User: The target is an arginine transporter from Rhodobacterales.

Target sequence: MNKFPLAAGLAATLLCIPLAAEAGPINRACMDSGRRGASSALCSCLDRVSKDTLTRSDRRKAARFFADPQKAQDMRQSDRPKDEAFWKRYQHFTDKAADMCG

Starting binder: MSEEARRLIEKLKESRDDKEKQIEALSELYDYFRERGKLGEFIKIVLDIFPDGSEIADPVKEVSEKYGESVYILFAARANL

This is the structural model for those sequences.
């Protein structure tokens, strides 16, 4: 019987594996879109830019635009102040993404 | 704005009724901004000229397929396409 149960106890670094690197909502939506040119590199880049330019709630809305472009049109045409504010952040996201990921 | 960029923008404005001219003007404008790392500006300019992005979507798709598809994805998302 080994005399080091203490060292073995440190293996309780239980690897409920960190999911921090899992694909974000923009990455998943981009990859799932089936659009030509969607690649792991592009979609990952878009997701990184989205973290710097959009709120978490914004990123979920924006991800839905990849599957349903009509939702983007609805948001762009809305006169509600919250939707107008979101649209300005979204435009900044797309500008930044084109420059950084294009 | 440089004089070259202004000329290319005018070329795109003058192409409004001719799809082949649109593709040509978009290709030149795309190259100008791509070389400068400013594809976001390209998208803004195109949508400033064509606020209903569906009107210019097919020419933009053709240009992006020829040179690289990432810009069409972002153009389509911003223009509701």
């Amino acid at each position: 019987m080994n005399k080091f149960p203490l060292a073995a106890g440190l293996a309780a670094t239980l690897l409920c594996i960190p999911l921090a690197a899992e694909a974000g909502p923009i990455n998943r939506a981009c990859m799932d879109s089936g659009r030509r040119g969607a690649s792991s590199a592009l979609c990952s880049c878009l997701d990184r830019v989205s973290k710097d330019t959009l709120t978490r709630s914004d990123r979920r809305k924006a991800a839905r635009f990849f599957a349903d472009p009509q939702k983007a049109q609805d948001m762009r045409q809305s006169d509600r102040p919250k939707d107008e504010a979101f649209w300005k952040r979204y435009q900044h996201f797309t500008d930044k993404a084109a420059d950084m990921c294009g | 704005m440089s004089e070259e960029a202004r000329r290319l923008i005018e070329k795109l404005k003058e192409s409004r009724d001719d799809k082949e001219k649109q593709i040509e003007a978009l290709s030149e404008l795309y190259d100008y901004f791509r070389e400068r790392g400013k594809l976001g500006e390209f998208i803004k300019i195109v949508l400033d000229i064509f606020p209903d992005g569906s009107e210019i979507a097919d020419p933009v798709k053709e240009v992006s397929e020829k040179y690289g598809e990432s810009v069409y994805i972002l153009f389509a998302a911003r223009a509701n396409l």

Every structure and binding effect discussed here is a computational prediction, not a measurement.

What happens with asparagine in place of the binder's Gly40 and serine in place of Asn80?

Model: Gly40 lies in helix 3 and Asn80 in the tail, with contacts unknown because the starting binder has no reliable placement on the target. Predicted binding is weaker. This candidate cannot be placed either, so contacts offer no explanation.

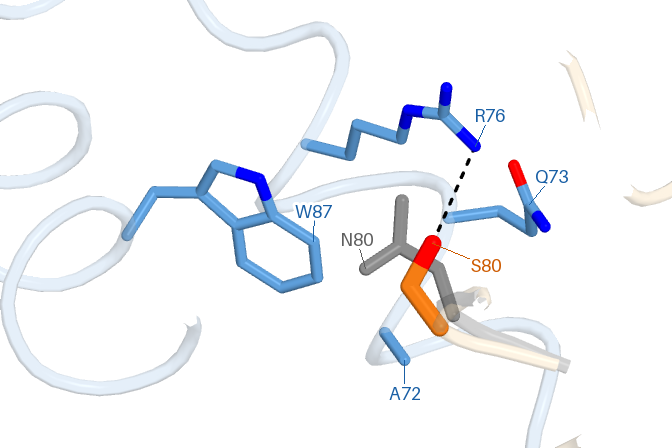
Serine in place of binder Asn80 near target Gln73 and Arg76, with the old binder overlaid on the new pose, the old side chain gray, the new orange and target residues blue. Only one of the repeated predictions is pictured each time, with dashes for its possible hydrogen bonds; only those that persist from model to model count as bonds in the text.

User: What about methionine in place of Arg78 and phenylalanine in place of Leu81?

Model: Arg78 is in the binder's helix 5 and Leu81 ends the chain, neither with known partners. Computed binding goes down. The more hydrophobic end still leaves the docking uncertain.

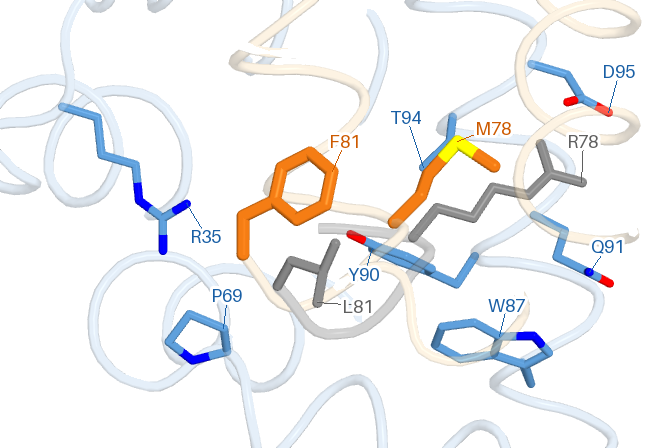
Methionine and phenylalanine in place of binder Arg78 and Leu81, with target Arg35, Pro69 and Asp95.

User: And phenylalanine in place of Glu69?

Model: Glu69 sits in a binder loop, its contacts unresolved. The change is predicted to diminish binding. No dependable arrangement emerges to show why.

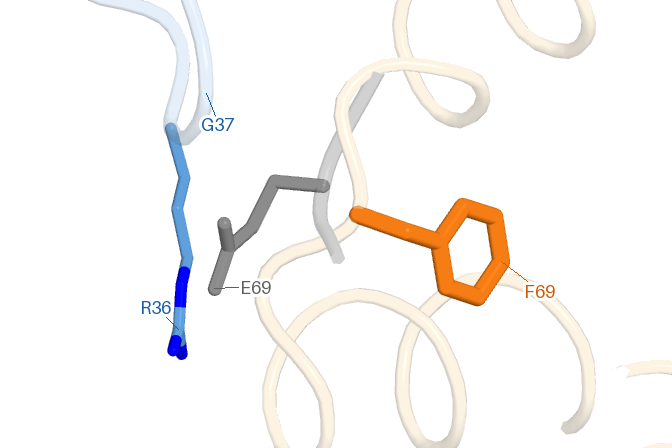
Phenylalanine in place of binder Glu69, with target Arg36 and Gly37.

User: How does histidine in place of Arg78 fare?

Model: This binder arginine has no established partner, and the modelled interaction gets weaker without it. Losing length or positive charge may matter, but the placement is too uncertain to tell.

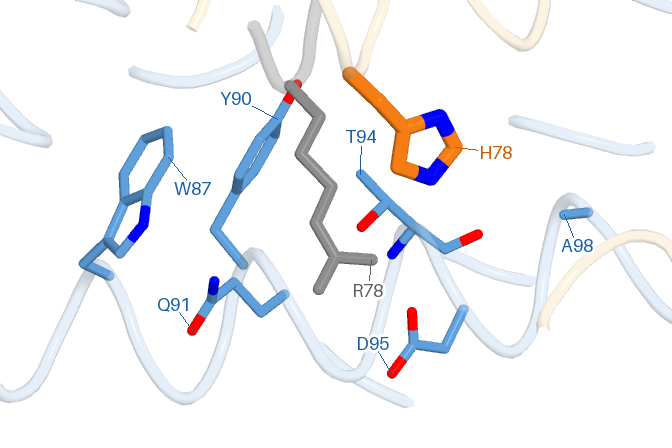
Histidine in place of binder Arg78, with target Gln91, Thr94 and Asp95.

User: What about tryptophan in place of Ile73 with tyrosine in place of Arg78?

Model: Both belong to the binder's helix 5, with no contacts to go on. Predicted binding is weaker. The aromatic pair yields no clear binding mode, and the starting binder remains the running best.

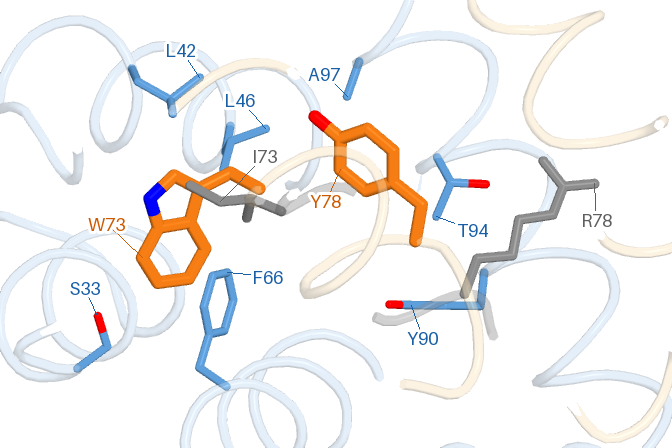
Tryptophan and tyrosine in place of binder Ile73 and Arg78, with target Leu42, Tyr90 and Thr94.

User: And glycine in place of Asn80?

Model: The asparagine follows the binder's helix 5, its partners unknown. Computed binding goes up sharply, and this candidate becomes the running best. The binder now takes a definite position, with a backbone hydrogen bond between Gly80 and target Gln73. Lacking a side chain, glycine probably lets the tail turn or approach the target more closely.

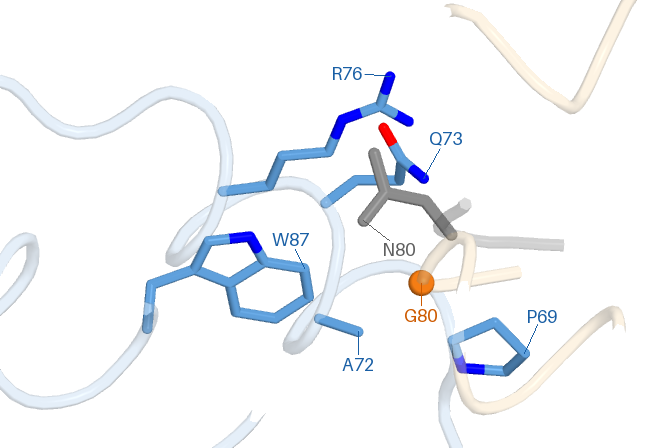
Glycine in place of binder Asn80, with target Ala72, Gln73 and Arg76.

User: From there, what about asparagine in place of both Arg78 and Gly80?

Model: In the running best, Arg78 rests against target Thr94 and forms a salt bridge with target Asp95, while Gly80 bonds to target Gln73. The modelled interaction gets much weaker, and the defined placement disappears. Undoing the glycine change could be explanation enough, though losing the salt bridge may contribute.

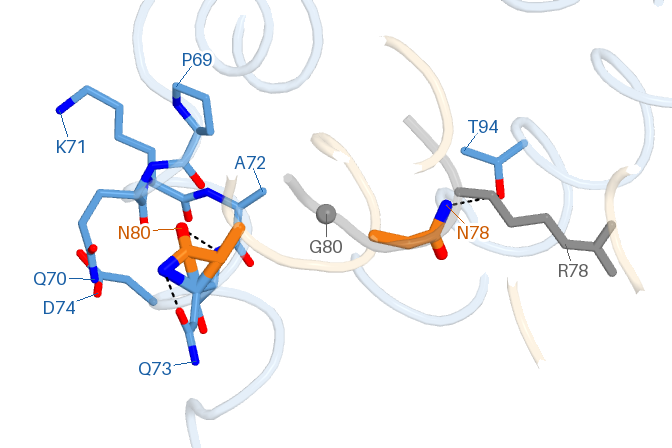
Asparagine in place of binder Arg78 and Gly80, with target Gln73 and Thr94.

User: What about phenylalanine in place of Leu39 and isoleucine in place of Gly80?

Model: Leu39, in helix 3, lies against target Gly102, and Gly80 holds target Gln73. Predicted binding is far weaker, with no trustworthy docking. A branched isoleucine may restrict the tail, but its effect cannot be separated from the phenylalanine's.

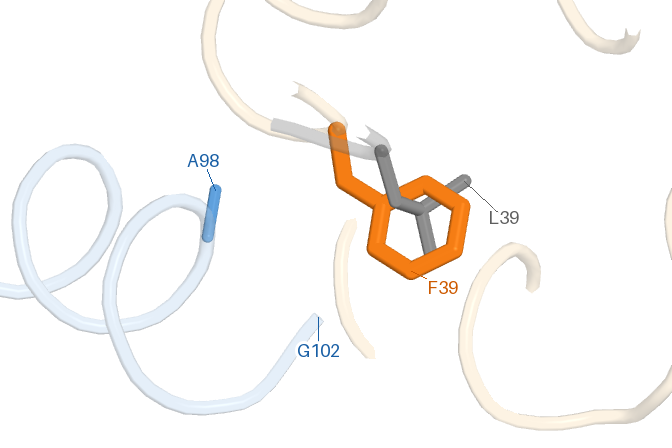
Phenylalanine in place of binder Leu39, with target Ala98 and Gly102.

User: And threonine in place of Leu81?

Model: The binder's last residue only grazes target Arg35, Pro69 and Gln73. The change is predicted to diminish binding. Threonine brushes the same residues, so the contacts do not explain the loss.

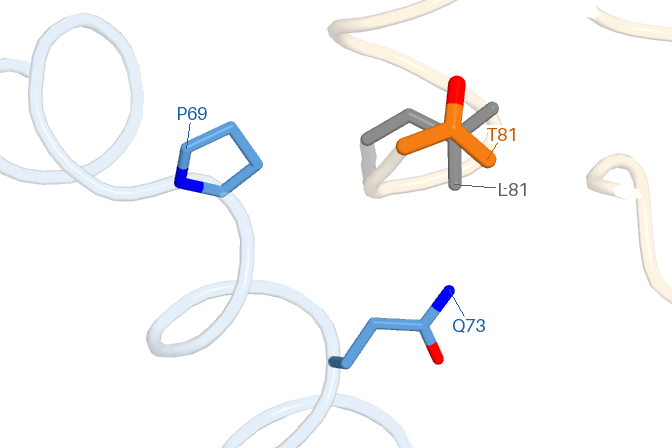
Threonine in place of binder Leu81, with target Pro69 and Gln73.

User: What does arginine in place of both Glu65 and Leu81 do?

Model: Glu65, in helix 4, leans on target Arg36, and Leu81 skims target Arg35, Pro69 and Gln73. Computed binding goes down steeply, and the binder has no settled position. Both changes bring positive charge toward target arginines, so repulsion is plausible.

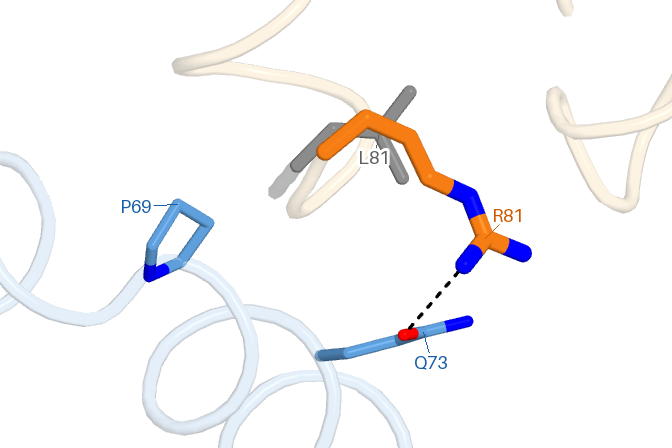
Arginine in place of binder Leu81, with target Pro69 and Gln73.

User: How about isoleucine in place of Ser70?

Model: Ser70, in helix 5, sits against target Leu42. The modelled interaction gets weaker. Isoleucine keeps that contact and reaches target Cys101 and Gly102, while binder Glu69 settles against target Arg36. However, binder Ile73 loses its packing with target Gly37 and Leu42, as does binder Arg78 with target Thr94. The extra bulk seems to shift the helix, trading away more useful contacts.

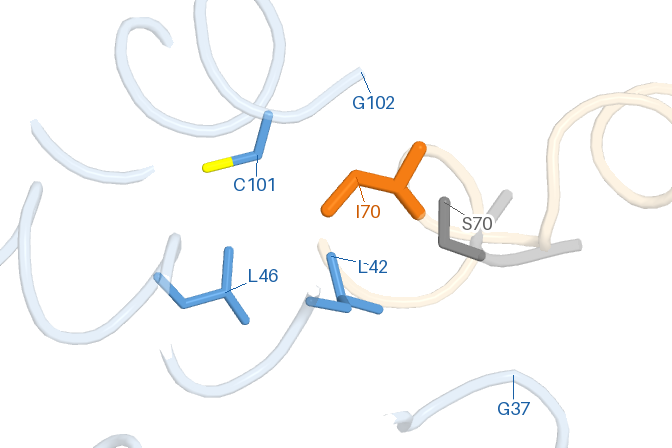
Isoleucine in place of binder Ser70, with target Leu42, Cys101 and Gly102.

User: What about leucine in place of Asp52 and asparagine in place of Gly53?

Model: In this binder loop, Asp52 lightly touches target Arg76 and Gly53 has no consistent partner. Predicted binding is much weaker. Leu52 makes no lasting contact, and Asn53 only grazes target Gln73 and Arg76. Binder Glu69 gains packing against target Arg36, but binder Ala79 loses its backbone hydrogen bond with target Arg76. Removing the negative charge or the flexible glycine may unsettle the area around that arginine.

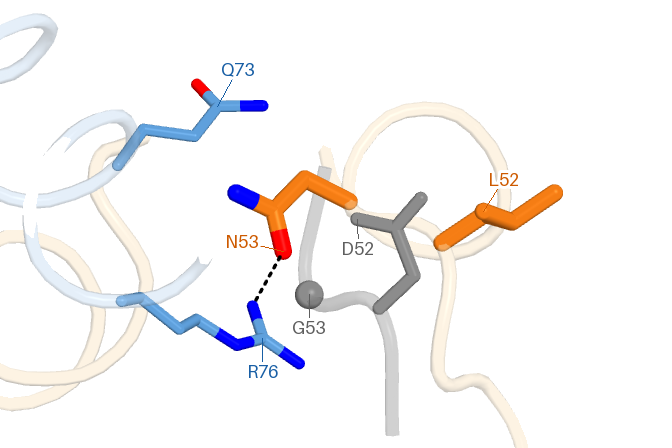
Leucine and asparagine in place of binder Asp52 and Gly53, with target Gln73 and Arg76.

User: And glutamine in place of Glu65 with histidine in place of Arg78?

Model: Glu65 meets target Arg36, while Arg78 engages target Thr94 and Asp95. The pair is predicted to diminish binding greatly, leaving no reliable placement. Each change removes a charge that complements the target, so either could be responsible.

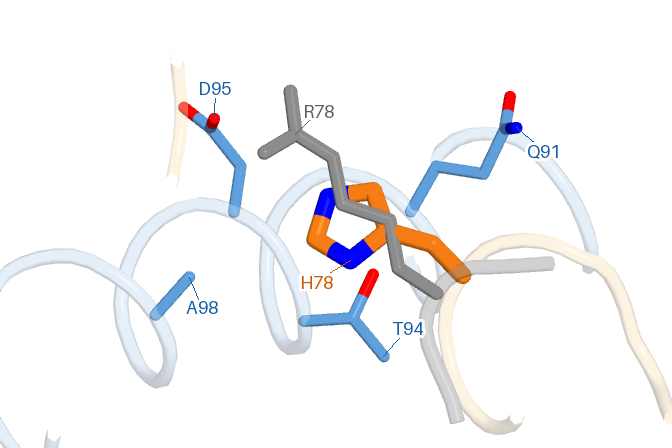
Histidine in place of binder Arg78, with target Thr94 and Asp95.

User: What about phenylalanine in place of Glu69 and asparagine in place of Arg78?

Model: Glu69 brushes target Arg36 and Gly37, and Arg78 contacts target Thr94 and Asp95. Computed binding goes far down, and the new contacts cannot be resolved. A short, neutral asparagine cannot keep the salt bridge, though the phenylalanine, unfavorable by itself in the starting binder, may share the blame.

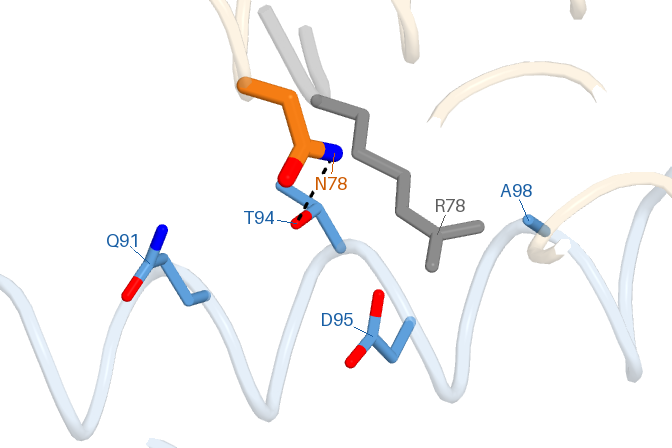
Asparagine in place of binder Arg78, with target Gln91, Thr94 and Asp95.

User: How about threonine in place of Asp52 and histidine in place of Gly80?

Model: Asp52 is just within reach of target Arg76, and Gly80 has its backbone bond with target Gln73. The modelled interaction gets far weaker, with no clear docking. Histidine may crowd the tail, but the lost aspartate could also matter.

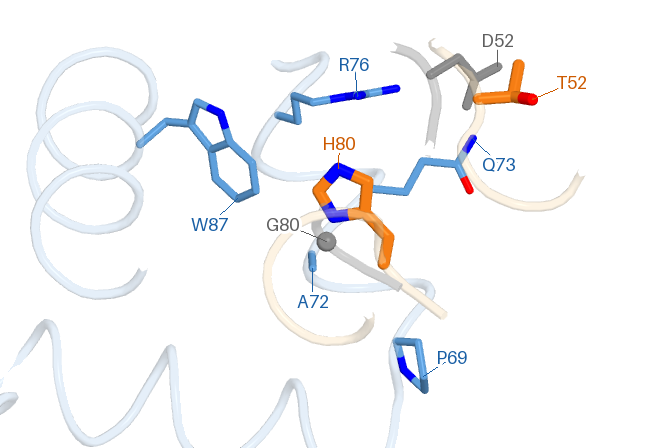
Threonine and histidine in place of binder Asp52 and Gly80, with target Gln73 and Arg76.

User: What about alanine in place of Gly40 and glycine in place of Lys44?

Model: Both are in the binder's helix 3, where Gly40 skims target Ala98 and Asp99 and Lys44 forms a salt bridge with that aspartate. The pair is predicted to boost binding greatly, and joins Gly80 in the running best. Ala40 nestles against target Asp95 and makes a backbone hydrogen bond with target Asp99, while Gly44 has no stable contact. Alanine may steady the helix and fill a small gap, or removing the long lysine may allow a closer approach. Neither change is tested alone, so the credit cannot be divided.

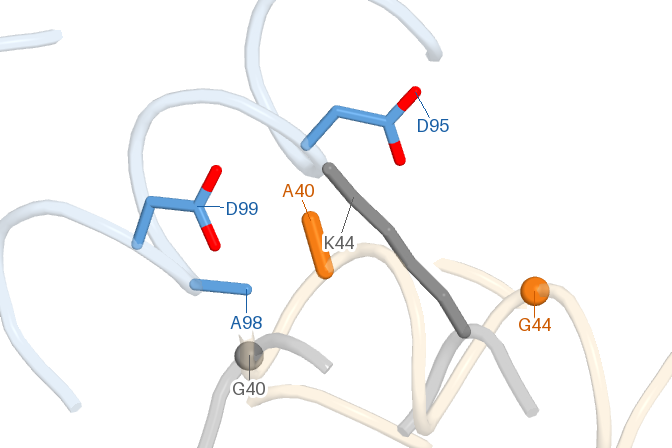
Alanine and glycine in place of binder Gly40 and Lys44, with target Asp95, Ala98 and Asp99.

User: And tyrosine in place of Asp52 with valine in place of Ala76?

Model: Asp52 grazes target Arg76, and the binder's Ala76, in helix 5, grazes target Arg35. Predicted binding is much weaker. The new residues keep those faint contacts, which leaves the drop unexplained. Lost charge or valine's poorer fit to a helix might contribute.

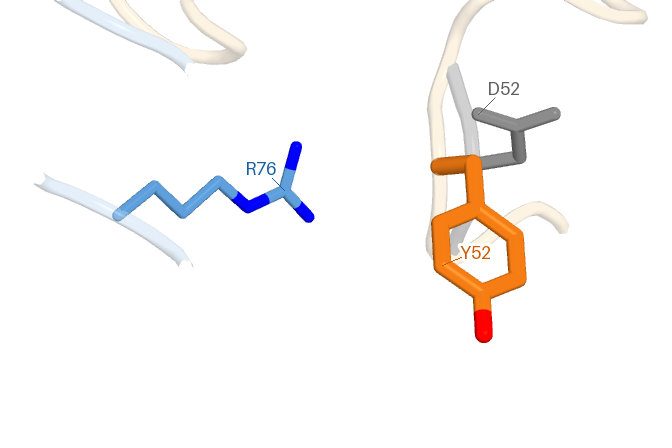
Tyrosine in place of binder Asp52, with target Arg76.

User: What about isoleucine in place of Ala40 and proline in place of Arg78?

Model: Ala40 touches target Asp95 and bonds with target Asp99. Arg78 lies along target Gln91 and Thr94 and pairs with the same Asp95. Computed binding goes down sharply, and the binder can no longer be placed with confidence. Proline removes the charge and probably distorts helix 5, while isoleucine may be too large for its site.

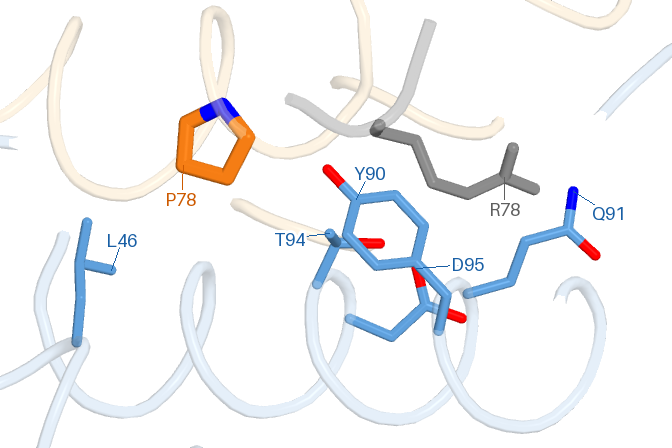
Proline in place of binder Arg78, overlaid on the earlier design's pose, with target Gln91, Thr94 and Asp95.

User: Which candidate is best overall?

Model: It is the one with alanine in place of Gly40 and glycine in place of both Lys44 and Asn80. Its predicted binding is far stronger than the starting binder's, and its interface is modelled with confidence.

Final binder: MSEEARRLIEKLKESRDDKEKQIEALSELYDYFRERGKLAEFIGIVLDIFPDGSEIADPVKEVSEKYGESVYILFAARAGL

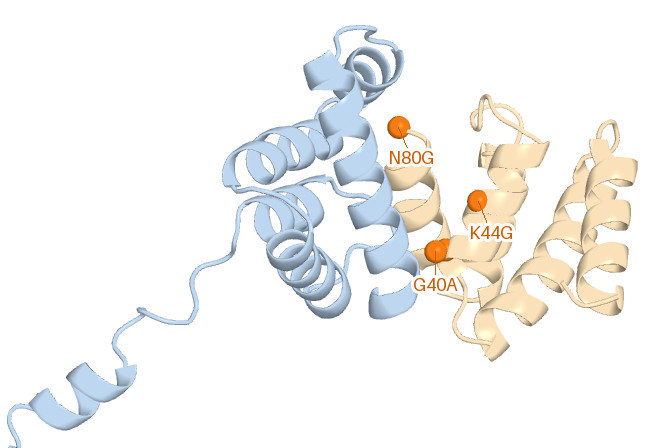
The whole final complex, with the target pale blue, the binder pale orange and the side chains that differ from the start as orange spheres.

User: What does this target want from a binder?

Model: The predictions favor a binder whose helix 5 carries much of the interface. Ser70 meets target Leu42, and the hydrophobic Ile73 covers target Arg35, Gly37, Ala38 and Leu42. Binder Leu74 rests on target Ala97 and Ala98, and a long, positive Arg78 pairs with target Asp95.

They also favor small residues where backbone hydrogen bonds form. These bonds link binder Ala77 to target Tyr90, binder Ala79 to target Gln73 and Arg76, and binder Gly80 to target Gln73, with that glycine the only gain traced to a single change. Binder Pro51 and Leu81 add similar bonds with target Arg76 and Arg35, respectively. On helix 3, Leu39 packs against target Ala98 and Gly102, and both it and a small Ala40, introduced together with Gly44, bond with target Asp99.

Acidic residues at binder positions 52 and 65 appear to suit the nearby target arginines, though that evidence comes only from paired changes. The predictions disfavor isoleucine at binder position 70, threonine at 81, and every candidate that replaces Arg78 or Gly80. Added bulk appears to be a poor trade when it disturbs the contacts around it.